The target, a phage tail assembly protein from Pseudomonadota: MTDKTPIAAAVSDALDPNTVTLDYPIQRGDQVINTVKLRKPNAGELRGIKLVDLLQMDVSAVAALLPRITEPTLTAADVNRLDPADLVAIGTLTAGFFLPKAQREFLTA

The starting minibinder, 86 residues long: SKRERRKKILRRRKKLKIHLKNFVKLQKAFYPVFKEEAENSSDGELPEEFKYLASIAAQNVKRFKKLADEVEEEVKKEEEELEEEE

Modelled complex:
């Protein structure tokens, strides 16, 4: 809040940059998942996952990684049932974790 | 209704287009990073791995931009058809 965000933004559209609001929520039994928070994976969580596959939005690679780094936890089945728009949004954030030098490029005009 | 379902699908396609364009921006950000690492690495086999990743990013720019453009054309066509039915 020290960044002079207006009070309307404090109650409005400001989102955690690592959170995706699903356009098409996941129905899991009697639970509905509307938002998914991703965290940057550590080296152990990347075991068996190739960067090139994440760069290409390979569903198998995304489905293997997301259960390790999402809250609430998405299963591989949940990833395979994502709407394509939500998959691309999540895949973009996921691959973006691997831009150490370019992570701040998004803020450059 | 059938018309309402078409409008819902249209909104899904518009969102897909936006996210694909952002994914293309991500690939465009990766390309110079990988190219710079390939050129600045003086040691061993790392330059070839980064050259490969740069080539993948460049391919993905083309691939996903083409897909985003195709989705955009579908959105424009469907919007025109829905307007004509009013």
């Amino acid at each position: 809040m020290t960044d002079k965000t207006p009070i309307a933004a404090a109650v409005s559209d400001a989102l955690d940059p690592n959170t995706v609001t699903l356009d098409y929520p996941i129905q899991r039994g009697d639970q509905v998942i509307n938002t998914v928070k991703l965290r940057k994976p550590n080296a152990g969580e990347l075991r068996g996952i190739k960067l090139v596959d994440l760069l290409q939005m390979d569903v198998s690679a995304v489905a293997a990684l997301l259960p390790r780094i999402t809250e609430p936890t998405l299963t591989a089945a949940d990833v395979n049932r994502l709407d394509p728009a939500d998959l691309v949004a999540i895949g973009t954030l996921t691959a973006g974790f691997f831009l150490p030098k370019a992570q701040r490029e998004f803020l450059t005009a | 209704s059938k018309r309402e379902r078409r409008k819902k699908i249209l909104r899904r396609r518009k969102k897909l287009k936006i996210h694909l364009k952002n994914f293309v921006k991500l690939q465009k950000a990766f390309y110079p990073v990988f190219k710079e690492e390939a050129e600045n690495s003086s040691d061993g086999e790392l330059p070839e791995e980064f050259k490969y990743l740069a080539s993948i990013a460049a391919q993905n720019v083309k691939r996903f931009k083409k897909l985003a453009d195709e989705v955009e054309e579908e959105v424009k066509k469907e919007e025109e058809e829905l307007e004509e039915e009013e």

The site is a largely helical, nonpolar surface that includes target Leu55, Met57, Val88, Ala95 and Leu99, along with Thr92 and the acidic Asp23 and Asp83. The binder lays its first helix across it, while its second helix meets the stretch from target Val52 to Gln56. All structures and binding effects here are inferred by computation, not observed in experiments.

## Design 1: F23K

What happens when F23K puts lysine in the binder's first helix? Predicted binding is greatly reduced. Binder Phe23 rests against target Met57 and Thr92, whereas the lysine version cannot be placed reliably on the target. Burying a charge in place of a nonpolar ring is probably costly. The starting design remains the running best.

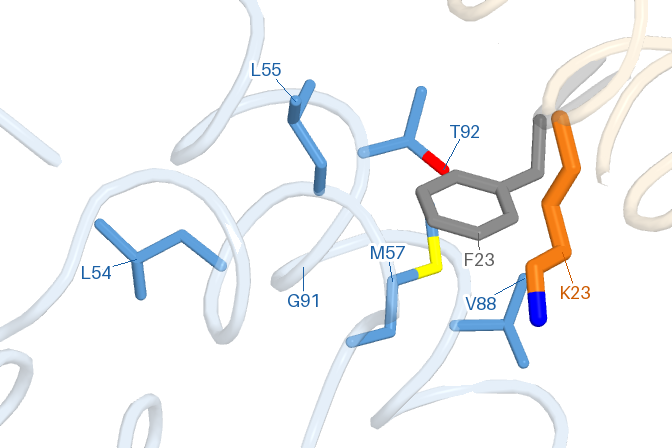
F23K near target Leu55, Met57, Val88 and Thr92, with the old side chain gray, the new one orange and target residues blue. Dashes in these pictures mark polar contacts in a single prediction; the text goes by what most predictions agree on, which may be fewer bonds.

## Design 2: Q27L

How does Q27L, a turn further along, fare? It is predicted to bind more tightly and becomes the running best. Binder Gln27 hydrogen-bonds to the backbone of target Leu55, while Leu27 nestles against that residue. Binder Phe23 also gains contact with Leu55, although binder Asn60 loses its hydrogen bond there. Nonpolar packing seems to outweigh the lost bonds.

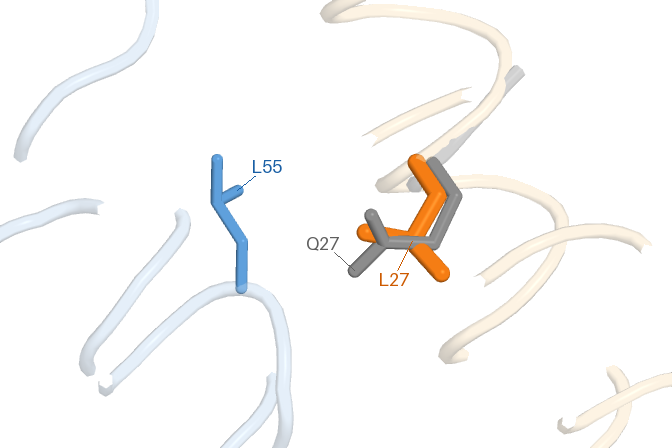
Q27L beside target Leu55.

## Design 3: L16I and F23H

What comes of pairing L16I with F23H? Predicted binding is reduced, and neither swap is kept. Binder Ile16 retains target Ala85 but loses Pro84. Binder His23 still meets target Met57, but replaces packing with hydrogen bonds to Thr92 and the Leu55 backbone. A polar ring may suit this patch poorly, though either swap could be responsible.

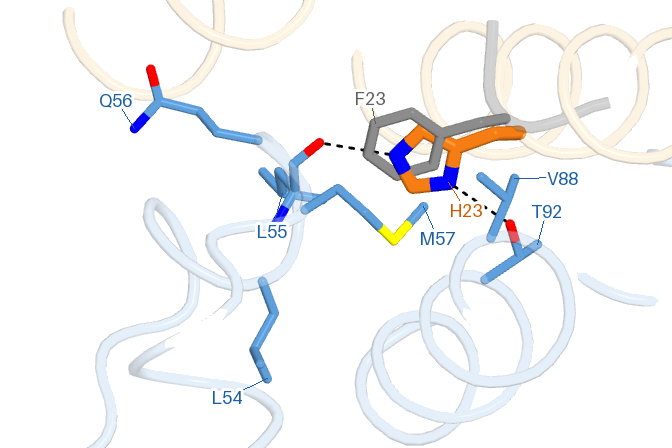
F23H among target Leu55, Met57, Val88 and Thr92.

## Design 4: N22D

What does a negative charge from N22D do? Predicted binding is essentially unchanged, so the running best stands. Asparagine and aspartate at binder position 22 both only graze target Thr92, which probably leaves the charge little to act on.

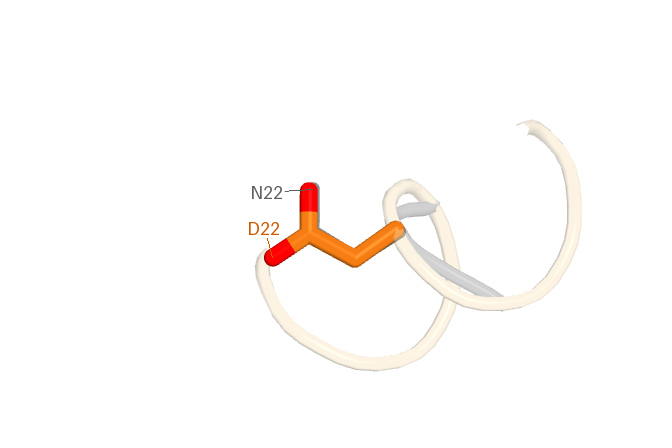
N22D, with no target residue near enough to draw.

## Design 5: L26F

How does the larger side chain of L26F fare? The design is predicted to bind more weakly and is set aside. Like leucine, binder Phe26 meets target Thr92, Ala95 and Gly96, but it exchanges Leu107 for Leu99. Nearby, binder Ala29 shifts from target Phe106 to Leu107, and binder Phe30 loses target Ala95. The rigid ring may disturb how the helix sits.

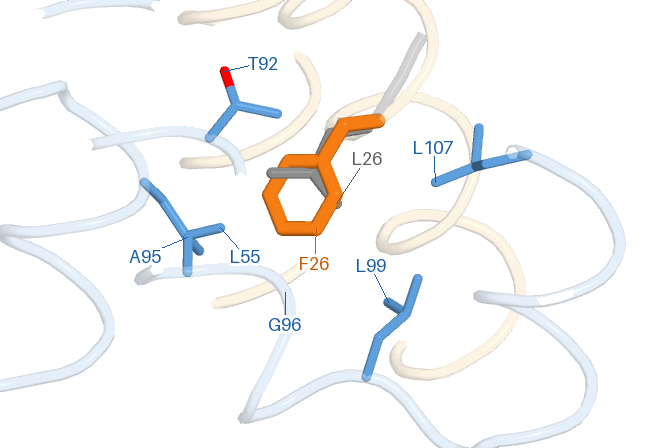
L26F with target Thr92, Ala95, Gly96, Leu99 and Leu107.

## Design 6: K15H and F23Y

What follows from K15H together with F23Y? Predicted binding is reduced, and both are dropped. Binder His15 offers target Asp23 a hydrogen bond in place of lysine's salt bridge. Binder Tyr23 hydrogen-bonds to the backbone of target Leu54, Leu55 and Met57, but stops packing against Leu55. The lost charge pair or the cost of burying a hydroxyl could explain the result.

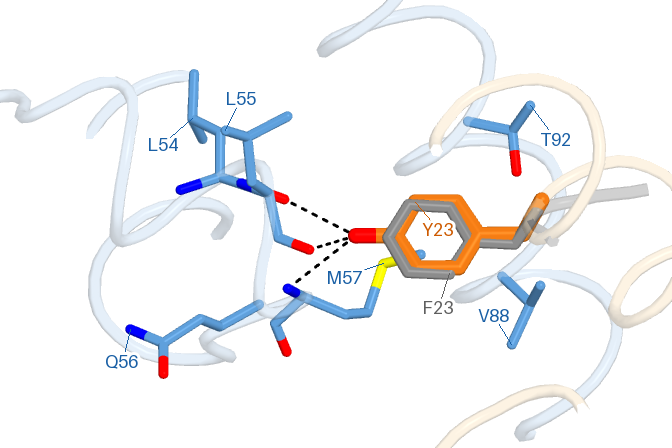
F23Y near target Leu54, Leu55, Met57 and Thr92.

## Design 7: H19K and K25R

What is the effect of H19K plus K25R? This design is predicted to bind more tightly, and both swaps join Q27L in the running best. Binder Lys19 preserves histidine's contacts with target Ala85, Val88 and Ala89 and adds a salt bridge to Asp23. Binder Arg25, like the lysine before it, only brushes target Phe106 and Leu107. The salt bridge is a plausible cause, but neither swap is tested alone.

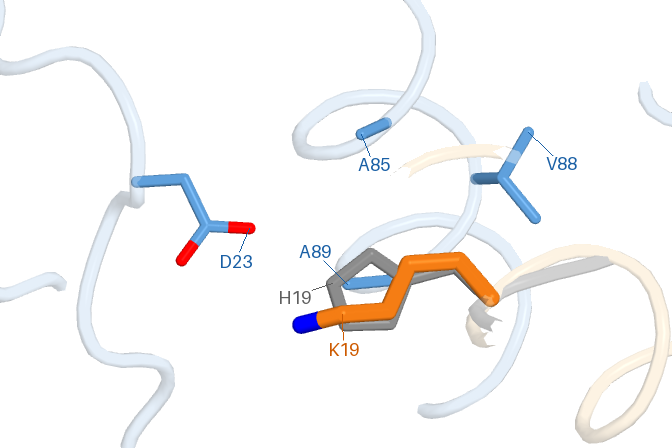
H19K with target Asp23, Ala85, Val88 and Ala89.

## Design 8: I18E and F30A

What happens when I18E accompanies F30A? Predicted binding is about the same, and neither is carried forward. Binder position 18 has no lasting target contact either way. Shrinking binder Phe30 gives up target Leu55, Ala95 and Phe98, leaving Leu99. Binder Leu26 picks up target Leu99, but the contacts do not readily explain why losing the ring is tolerated.

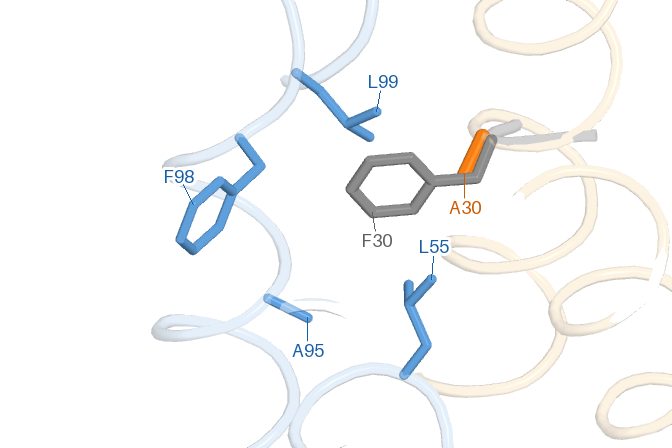
F30A facing target Leu55, Ala95, Phe98 and Leu99.

## Design 9: I18E

What does I18E do alone? It leaves predicted binding essentially unchanged and is not kept. Neither side chain steadily engages the target. Elsewhere, binder Arg25 gains a hydrogen bond to the backbone of target Leu107, without evident benefit.

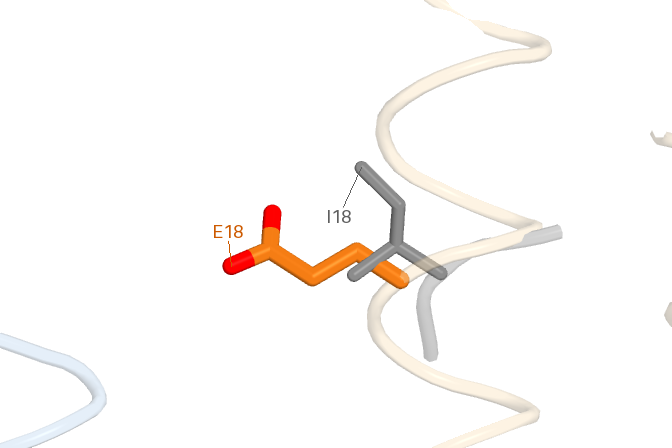
I18E, with no target residue within drawing range.

## Design 10: N22D

How does N22D fare now that binder Lys19 and Arg25 are present? Predicted binding is again about the same, and the running best holds. Binder position 22 still only skims target Thr92, with or without the charge.

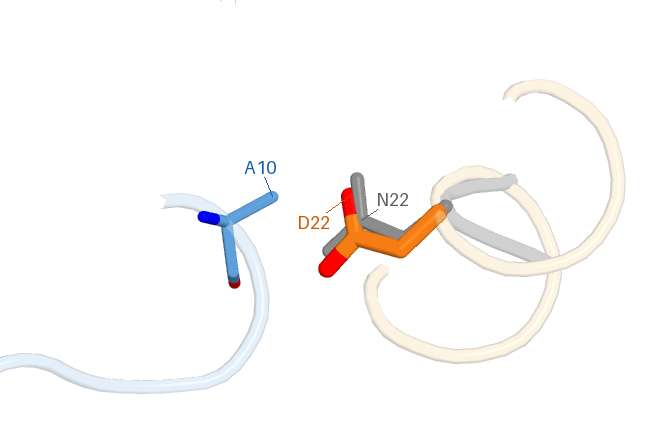
N22D and target Ala10, with the old binder overlaid on the new pose.

## Design 11: F23S and Y52F

What results from F23S in the first helix and Y52F in the second? The design is predicted to bind far more weakly and is discarded. Binder Ser23 scarcely reaches the target, giving up the ring's close fit against Leu55, Met57 and Thr92. Binder Phe52 keeps tyrosine's contact with target Val52. The missing ring at position 23 is therefore the likelier cause, though it is not isolated.

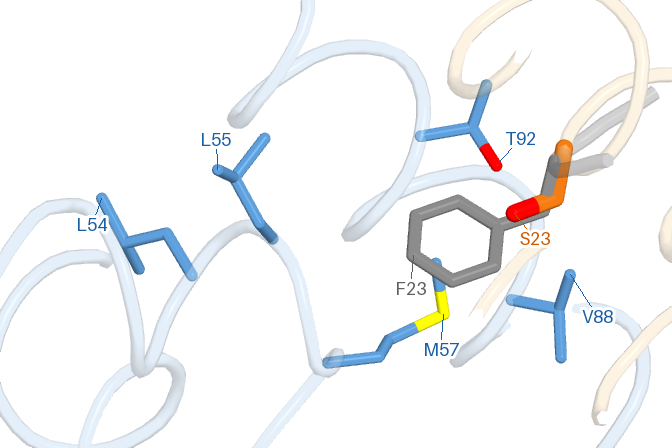
F23S opposite target Leu55, Met57, Val88 and Thr92.

## Design 12: I18E and N22D

What if I18E and N22D are combined? Predicted binding is practically unchanged, and the running best stays. Binder Glu18 forms no steady contact and Asp22 remains at the fringe of target Thr92, just like the residues they replace.

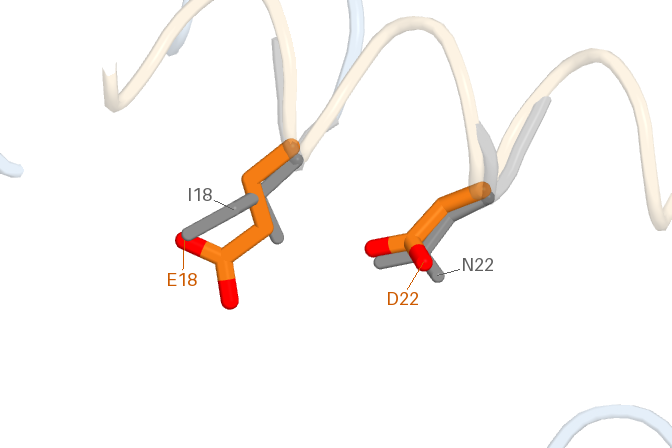
N22D and I18E, with no target residue close enough to show.

## Design 13: I18E and K35M

How does I18E behave alongside K35M? Predicted binding stays about level, so neither is adopted. Both first-helix positions lack persistent target contact before and after, which probably explains their indifference to charge.

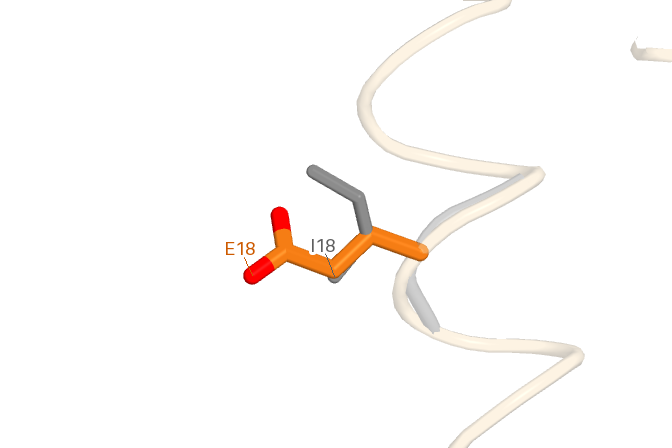
I18E, with no target residue near enough to appear.

## Design 14: R25A and A29V

What do R25A and A29V do together? Predicted binding is roughly unchanged, and the running best is retained. Binder Ala25 loses arginine's faint contact with target Phe106 and Leu107, while binder Val29 leans on target Leu99 as alanine does. This suggests that Arg25 contributes little.

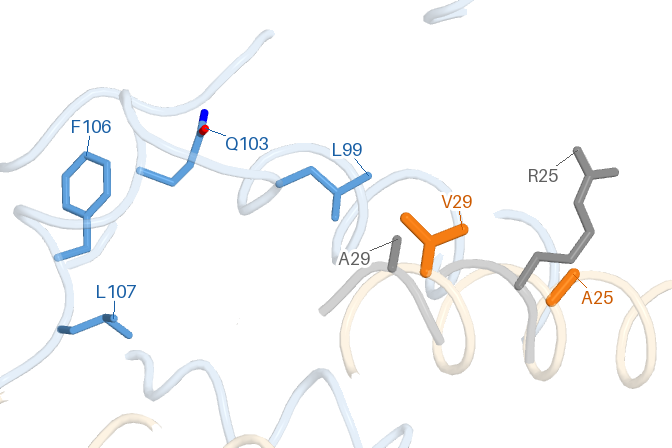
A29V and R25A near target Leu99, Gln103, Phe106 and Leu107.

## Design 15: L16K and L26N

What happens when L16K and L26N replace two leucines? Predicted binding is sharply reduced, and both swaps are rejected. In the running best, binder Leu16 covers target Pro84 and Ala85, and binder Leu26 covers target Thr92, Ala95 and Leu107. The new design yields no dependable bound arrangement. Polar groups probably suit these patches poorly, but each swap's share is unknown.

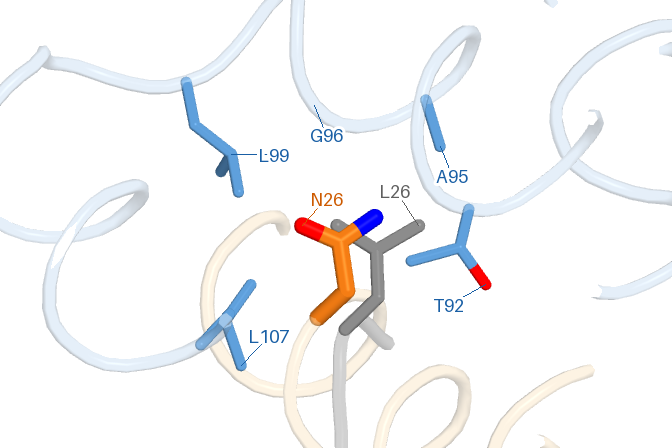
L26N with target Thr92, Ala95, Gly96, Leu99 and Leu107.

## Design 16: L26F

How does L26F fare with H19K and K25R in place? It is again predicted to bind more weakly and is not kept. Binder Phe26 gains target Gly96 but loses Leu107, while binder Ala29 and Phe30 lose target Leu99 and Ala95, respectively. As before, the extra bulk appears to unsettle neighboring packing.

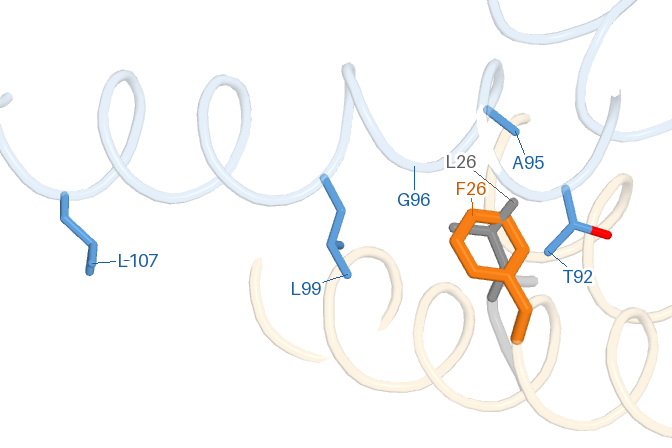
L26F beside target Thr92, Ala95, Gly96, Leu99 and Leu107.

## What the predictions favor

The best design overall carries H19K, K25R and Q27L, and is predicted to bind far more tightly than the starting design.

Its sequence: SKRERRKKILRRRKKLKIKLKNFVRLLKAFYPVFKEEAENSSDGELPEEFKYLASIAAQNVKRFKKLADEVEEEVKKEEEELEEEE

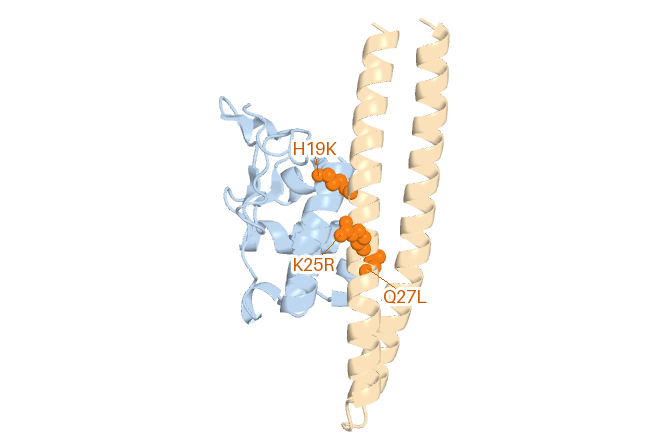
The whole final complex, with the target pale blue, the binder pale orange and side chains that differ from the start as orange spheres.

The predictions favor a nonpolar face on the binder's first helix: phenylalanine at 23 against target Leu55, Met57 and Thr92, leucine at 26 against target Thr92 and Ala95, and leucine at 27 against target Leu55. Binder Leu16, Leu20 and Phe34 extend this face, with support from the second helix, though their individual contributions are untested.

Positive side chains appear to suit the target's acidic residues, with binder Lys15 and Lys19 pairing with target Asp23, and binder Arg12 with target Asp83. Binder positions 18, 22, 25, 29, 35 and even 30 tolerate the swaps tried.

The predictions argue against lysine at binder position 23 and phenylalanine at 26. Less directly, paired swaps also discourage small or polar replacements for binder Phe23, including tyrosine, and polar replacements for binder Leu16 and Leu26.